# Fitting an antibody to an AdoMet activation domain-containing protein

The binder covers a helical surface and neighbouring loops of an AdoMet activation domain-containing protein from Cyanophyceae. Nonpolar side chains lie among charged ones here, and both ends of the target chain reach into the site. The binder is an antibody Fv with a heavy and a light chain, each numbered sequentially.

Target: MTQRTPQNLNIRPLAPYEDRLLNALAFFRTQRQPENQAHHCLSMYLRQSEARIMGEVGFYARLVGMEPWEFLELLYQDGDRAEALIQEATGSGVKETFES

Starting design: VH: DVQLQESGPSLVKPSQTLSLTCSVTGDSITAGAWSWIRKFPGNRLEYMGYVNIQGDSGYNPSLKSRISITRDTSKNQYYLDLNSVTTEDTATYYCANFLLYYWGQGTLVTVSA VL: DIVLTQSPATLSVTPGNSVSLSCRASQSVRSFLHWYQQKSHESPRLLIKFSSTLHSGIPSRFSGSGSGTDFTLSINSVETEDFGMYFCQQDYKSLKTFGGGTKLEIK

Predicted starting complex, target first:
Amino acid sequence: MTQRTPQNLNIRPLAPYEDRLLNALAFFRTQRQPENQAHHCLSMYLRQSEARIMGEVGFYARLVGMEPWEFLELLYQDGDRAEALIQEATGSGVKETFES
Amino acid sequence: DVQLQESGPSLVKPSQTLSLTCSVTGDSITAGAWSWIRKFPGNRLEYMGYVNIQGDSGYNPSLKSRISITRDTSKNQYYLDLNSVTTEDTATYYCANFLLYYWGQGTLVTVSA
Amino acid sequence: DIVLTQSPATLSVTPGNSVSLSCRASQSVRSFLHWYQQKSHESPRLLIKFSSTLHSGIPSRFSGSGSGTDFTLSINSVETEDFGMYFCQQDYKSLKTFGGGTKLEIK
């Protein structure tokens, strides 16, 4: 599980008022560089939300029998496989044999 | 620590049903899914199937007509039933968790007349 | 079914030397390839998960590499306790399958 690495995000434009707020915040904080300010804001939010995010990761990790850090990495590298493991371990309503 | 232990008869006659029990200690069987695997003479391993947290099962297609994996949550045990056995079913049978991180010690089952 | 082919079937080594064991999949299993050790009269023991992640409690002389179809288990400075059978296992598809094994024996 080692193919994906961090990349620049390509996000759609903010709403007009949000864009003005970001510009103003960047003016005072990051030398008028909204990109750097946006990065800082996102990073802060993720760090402040870590316990909540890892709580959910840990819940599903336990169901499939992985460590939380293992499942976090699986979600990052192969979300489709992560979903398949959850469906097998938790069931759905479909009782099927393995595919060969 | 989670521990698994297989139990059941070591000798089964052809055409009968092979029935094994896996006793789980150190965790509740409702907290995850659980597997059966067997190892034939000659070191070939075969995944047999699992029972999941809902009590539903998934089976190896080569065994689907003959296999049943069930559980009893009040005893914290799950079971393997393999019908209509032949000498080709002689193997060491293992229980394990869903991803095969933990295995029982294994139990040899011989099918002979 | 995804077929896993291990080579060599038997590998003889003097303790202290290093070895590599091969596992080849009949179709890509991405990184969903795991390695087990099994000694006589014991159950399988997980060594490496997801191609290269060392399982908890496994000595660092064990390492794994590869993705897709070609995988390698490496043992640096083999110790006498390392002799036995080694199996690869995939779970990229719902049906888990195992390789035929490599026997590591003293030279």

All structures and outcomes described here are computed predictions, with no experimental check. Each trial makes one mutation in the baseline, the best design so far.

## Trial 1: heavy N52M

Heavy N52M scores far below the baseline. The CDR-H2 asparagine hydrogen-bonds to the backbone of target E88 and rests against A89. Methionine cannot donate that bond, a plausible cause, although the variant has no reliable pose to inspect.

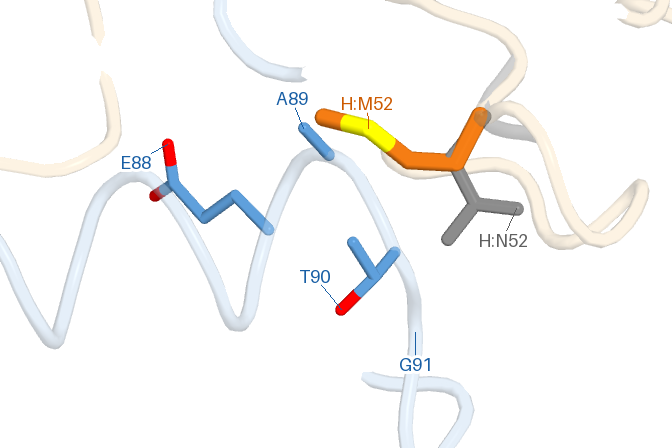
Heavy N52M is overlaid on the earlier pose, with the old side chain gray, the new one orange and target E88, A89, T90 and G91 blue. Dashes in these pictures mark polar contacts in a single prediction; the text goes by what most predictions agree on, which may be fewer bonds.

## Trial 2: heavy L99K

The predicted effect of heavy L99K is negative. In CDR-H3, leucine lies against target V64 and M66, whereas lysine meets G65 and M66. The loss of V64 suggests that this nonpolar patch prefers a branched hydrocarbon to a flexible, charged chain.

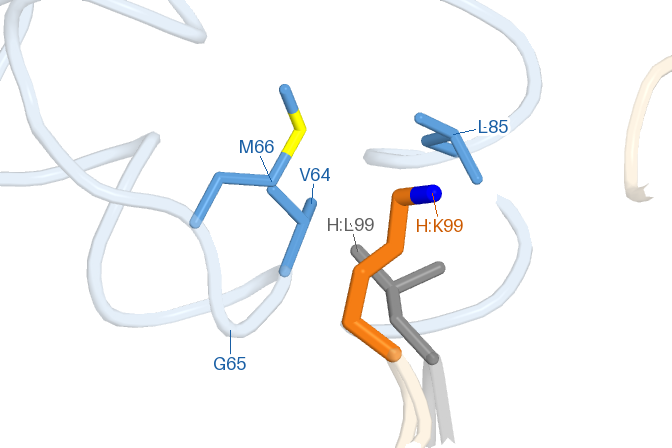
Heavy L99K is shown with target V64, G65, M66 and L85.

## Trial 3: heavy Y101Q

With heavy Y101Q, the design scores below the baseline. The CDR-H3 tyrosine hydrogen-bonds to target E70, while glutamine bonds to the backbone of G65 instead. Light F50 gains contact with target E70, but this apparently does not compensate.

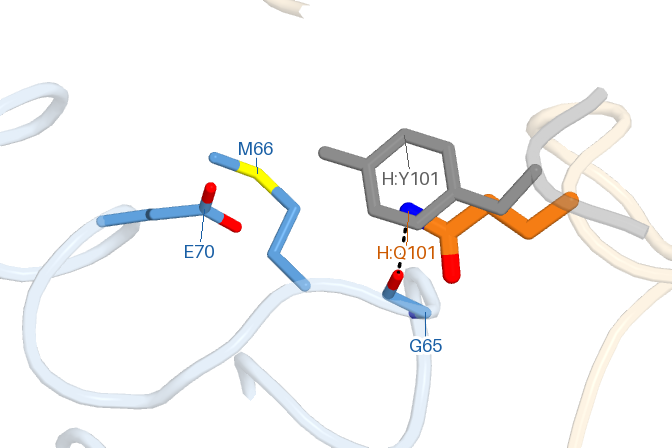
Heavy Y101Q is shown with target G65, M66 and E70.

## Trial 4: light Y92E

Light Y92E has a negative predicted effect. The CDR-L3 tyrosine grazes target D78 and R81, and glutamate grazes only R81. Light R30 also loses its packing against target D78, so an added negative charge may disturb the arrangement around that acid.

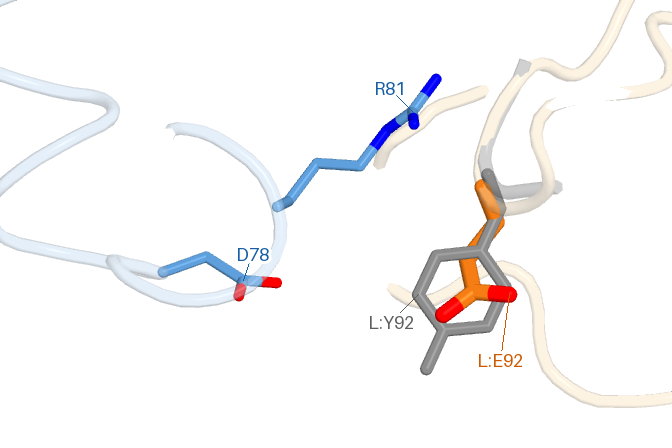
Light Y92E appears beside target D78 and R81.

## Trial 5: light L95Y

Light L95Y scores about level with the baseline and is not kept. Leucine in CDR-L3 contacts target F98, but tyrosine finds no steady partner, and light R30 stops packing against target D78. The contacts do not explain why these losses are tolerated.

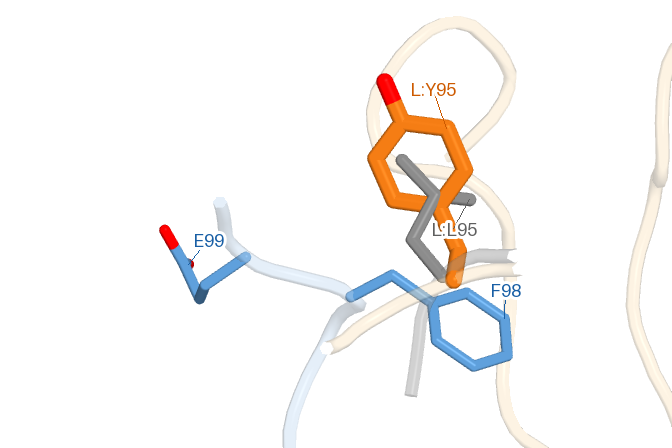
Light L95Y appears with target F98 and E99.

## Trial 6: heavy Y101D

For heavy Y101D, the predicted effect is strongly negative. No dependable pose emerges. Aspartate probably forfeits the tyrosine's hydrogen bond to target E70 while bringing a like charge toward that glutamate.

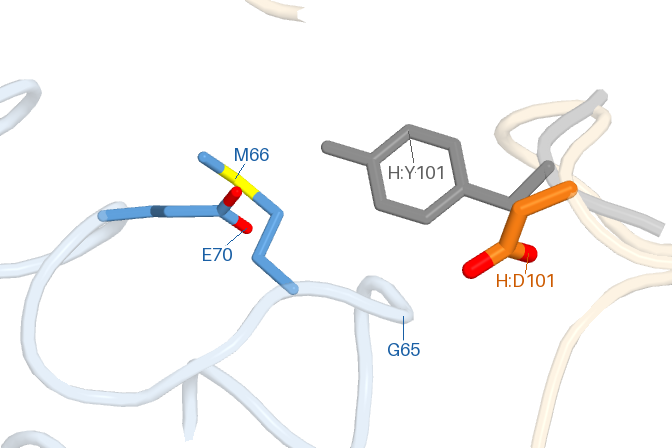
Heavy Y101D is drawn with target G65, M66 and E70.

## Trial 7: light F50Y

Light F50Y falls far below the baseline. The CDR-L2 phenylalanine sits against target M1 and M66. Tyrosine adds only a hydroxyl, which may be hard to accommodate beside these methionines, but the variant's pose is too uncertain to tell.

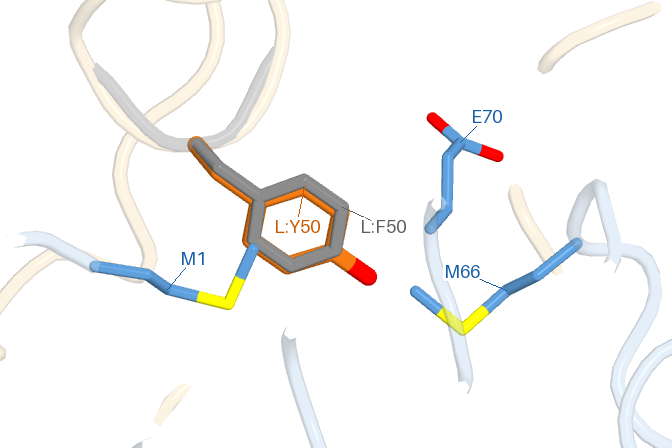
Light F50Y is overlaid on the earlier pose near target M1, M66 and E70.

## Trial 8: heavy S57R

Heavy S57R has a large negative predicted effect. The CDR-H2 serine only brushes target E96, and the arginine variant cannot be placed confidently. So slight a contact does not explain the result, though arginine may be too bulky here.

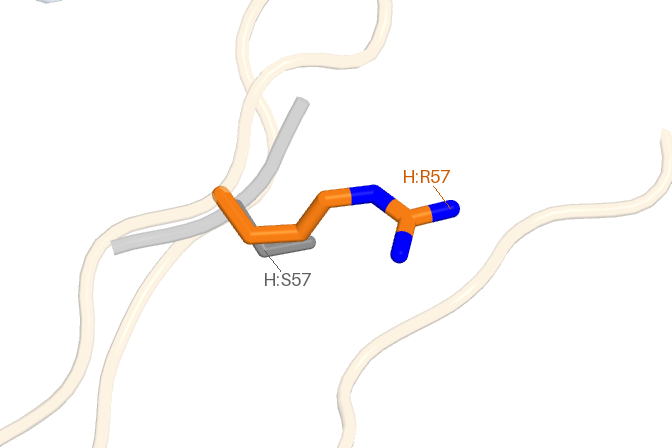
Heavy S57R is overlaid on the earlier pose, with no target residue close enough to draw.

## Trial 9: heavy Y101I

Heavy Y101I scores far below the baseline. Isoleucine has no polar group to offer target E70, and the variant lacks a reliable pose. Since glutamine and aspartate also lose ground, this position seems to need tyrosine's combination of ring, reach and hydrogen-bond donor.

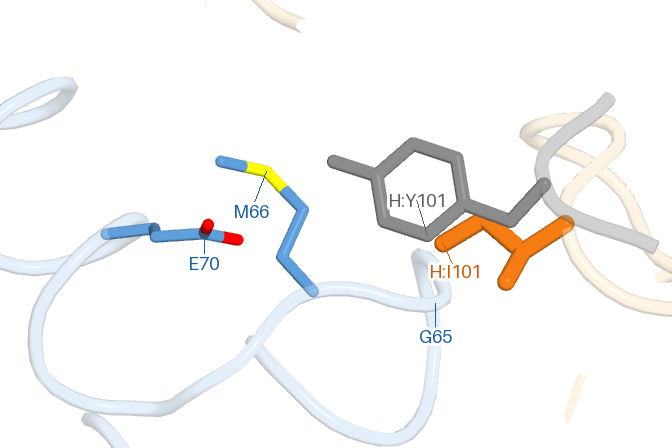
Heavy Y101I appears with target G65, M66 and E70.

## Trial 10: light S94P

The predicted effect of light S94P is negative. Serine in CDR-L3 hydrogen-bonds to target E88 and contacts target F98, while proline merely rests against E88. The cost may come from those lost interactions or from proline's constraint on the loop backbone.

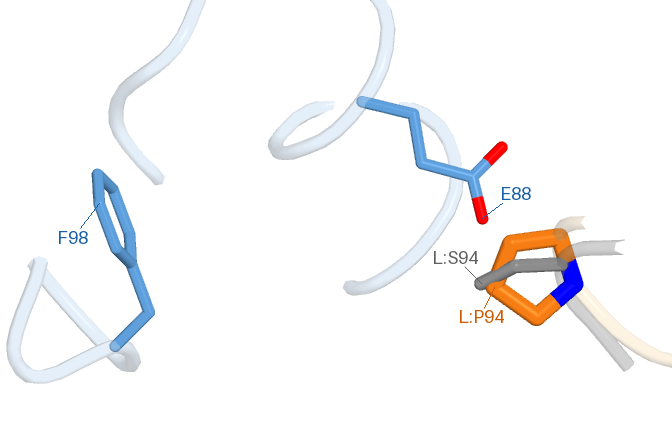
Light S94P is shown with target E88 and F98.

## Trial 11: light S31T

Light S31T makes little predicted difference, so the starting design remains the baseline. The CDR-L1 serine grazes target M1, and threonine makes no lasting contact. Neither small side chain appears to contribute much.

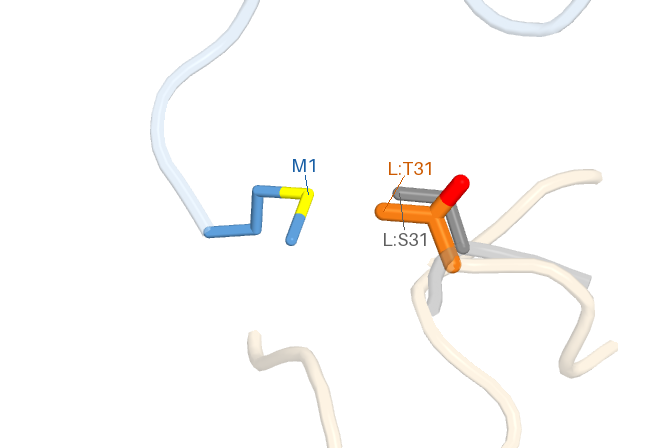
Light S31T is drawn with target M1.

## Trial 12: light S31F

Light S31F scores above the baseline and is carried forward. Where serine only grazes target M1, phenylalanine packs against both M1 and Q77. The large ring probably spans a gap that serine and threonine leave open, covering more of the target's surface.

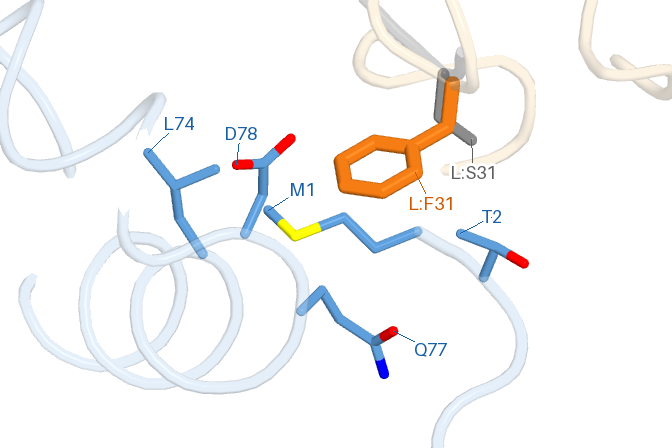
Light S31F is drawn with target M1, T2, L74, Q77 and D78.

## Trial 13: heavy A31D

Heavy A31D scores about the same as the new baseline and is set aside. Alanine in CDR-H1 lightly touches target R62 and L63, while aspartate packs against R62 and forms a salt bridge with it. The cost of shedding water from the charges may offset their attraction.

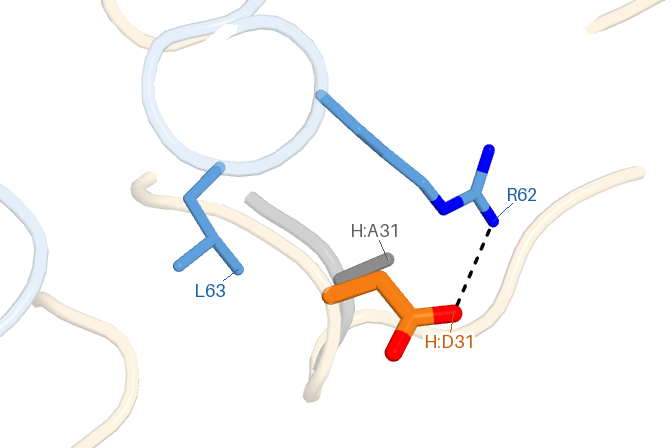
Heavy A31D appears beside target R62 and L63.

## Trial 14: heavy D27K

The predicted effect of heavy D27K is neutral, and the baseline stands. The CDR-H1 aspartate forms a salt bridge with target R62, which lysine scarcely reaches. Together with trial 13, this suggests that charge pairing at R62 matters little.

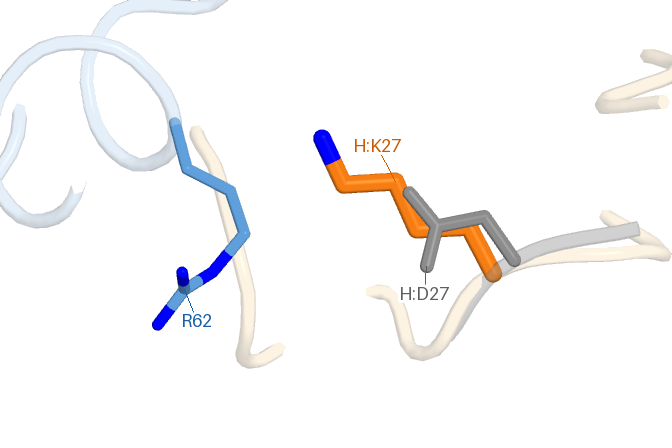
Heavy D27K is shown with target R62.

## Trial 15: light S94G

Light S94G scores level with the baseline and is not adopted. In the current baseline, serine only brushes target E88, and glycine brushes target F98 instead. The side chain seems dispensable, which points toward proline's shape or rigidity as the problem in trial 10, although the baselines differ.

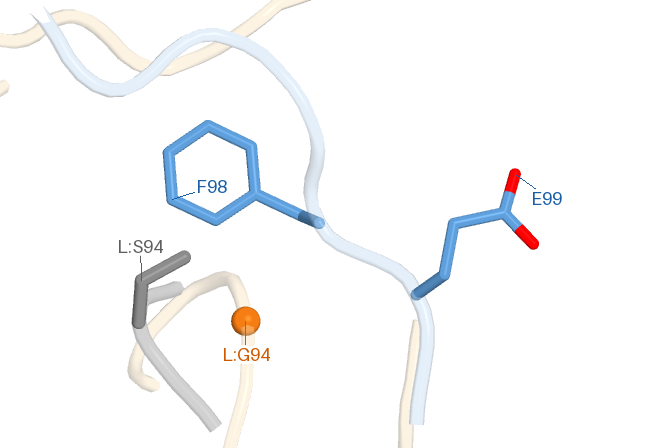
Light S94G is shown near target F98 and E99, with the old binder overlaid on the new pose.

## Trial 16: light K96R

Light K96R has a positive predicted effect and joins light S31F in the baseline. The CDR-L3 lysine has no steady target partner, whereas arginine forms a salt bridge with target E88, despite lying near the like-charged R81.

Elsewhere, light D91 gains a salt bridge to target R81, heavy Y47 gains packing against target F98, and heavy I53 against target A89. Arginine's longer reach and broad charged tip may help both chains settle onto the target.

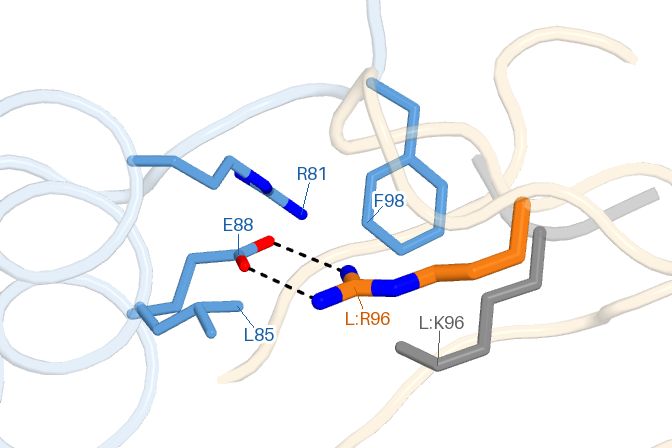
Light K96R is shown with target R81, L85, E88 and F98.

## Trial 17: light F32Y

Light F32Y scores below the baseline and is not kept. The CDR-L1 phenylalanine lies against target L74, D78 and R81. Tyrosine retains L74 and R81 and hydrogen-bonds to D78, but heavy I53 loses its packing against target A89, and light Y92 loses a backbone hydrogen bond to target R81. Accommodating the hydroxyl may shift the wider interface at a net cost.

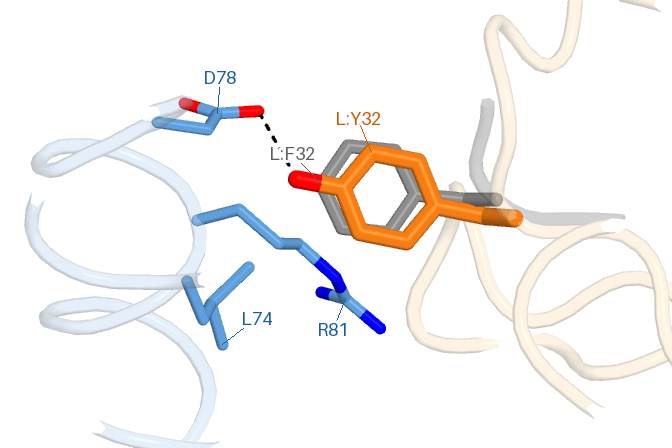
Light F32Y appears with target L74, D78 and R81.

## The final design

The best design carries light S31F/K96R. It scores far above the starting design, and its predicted interface is moderately confident.

Final design: VH: DVQLQESGPSLVKPSQTLSLTCSVTGDSITAGAWSWIRKFPGNRLEYMGYVNIQGDSGYNPSLKSRISITRDTSKNQYYLDLNSVTTEDTATYYCANFLLYYWGQGTLVTVSA VL: DIVLTQSPATLSVTPGNSVSLSCRASQSVRFFLHWYQQKSHESPRLLIKFSSTLHSGIPSRFSGSGSGTDFTLSINSVETEDFGMYFCQQDYKSLRTFGGGTKLEIK

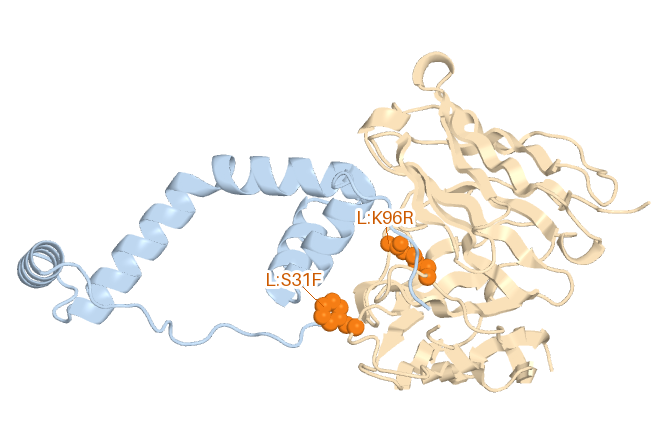
The final complex shows the target in pale blue, the binder in pale orange and the light S31F/K96R side chains as orange spheres.

## What this target wants from a binder

The predictions favor nonpolar side chains over the target's nonpolar patches: leucine at heavy 99 for V64 and M66, and phenylalanines at light 31, 32 and 50 for the surface around M1, M66 and L74. Heavy F98 against target V64, L85 and A89, and heavy Y47 and Y50 against target F98, also support the modelled interface, though no trial varies them.

The favored polar side chains are specific. Target E88 is served by asparagine at heavy 52, which bonds to its backbone, and arginine at light 96, which pairs with its charge. Target E70 is best matched by tyrosine at heavy 101. Salt bridges to target R62, by contrast, make little predicted difference.

The predictions argue against replacing heavy N52 or Y101, adding a hydroxyl to light F32 or F50, or placing proline at light 94. They also disfavor lysine at heavy 99, arginine at heavy 57 and glutamate at light 92. They reward extending a side chain that makes little contact, provided it reaches a chemically suitable partner and leaves the surrounding fit intact.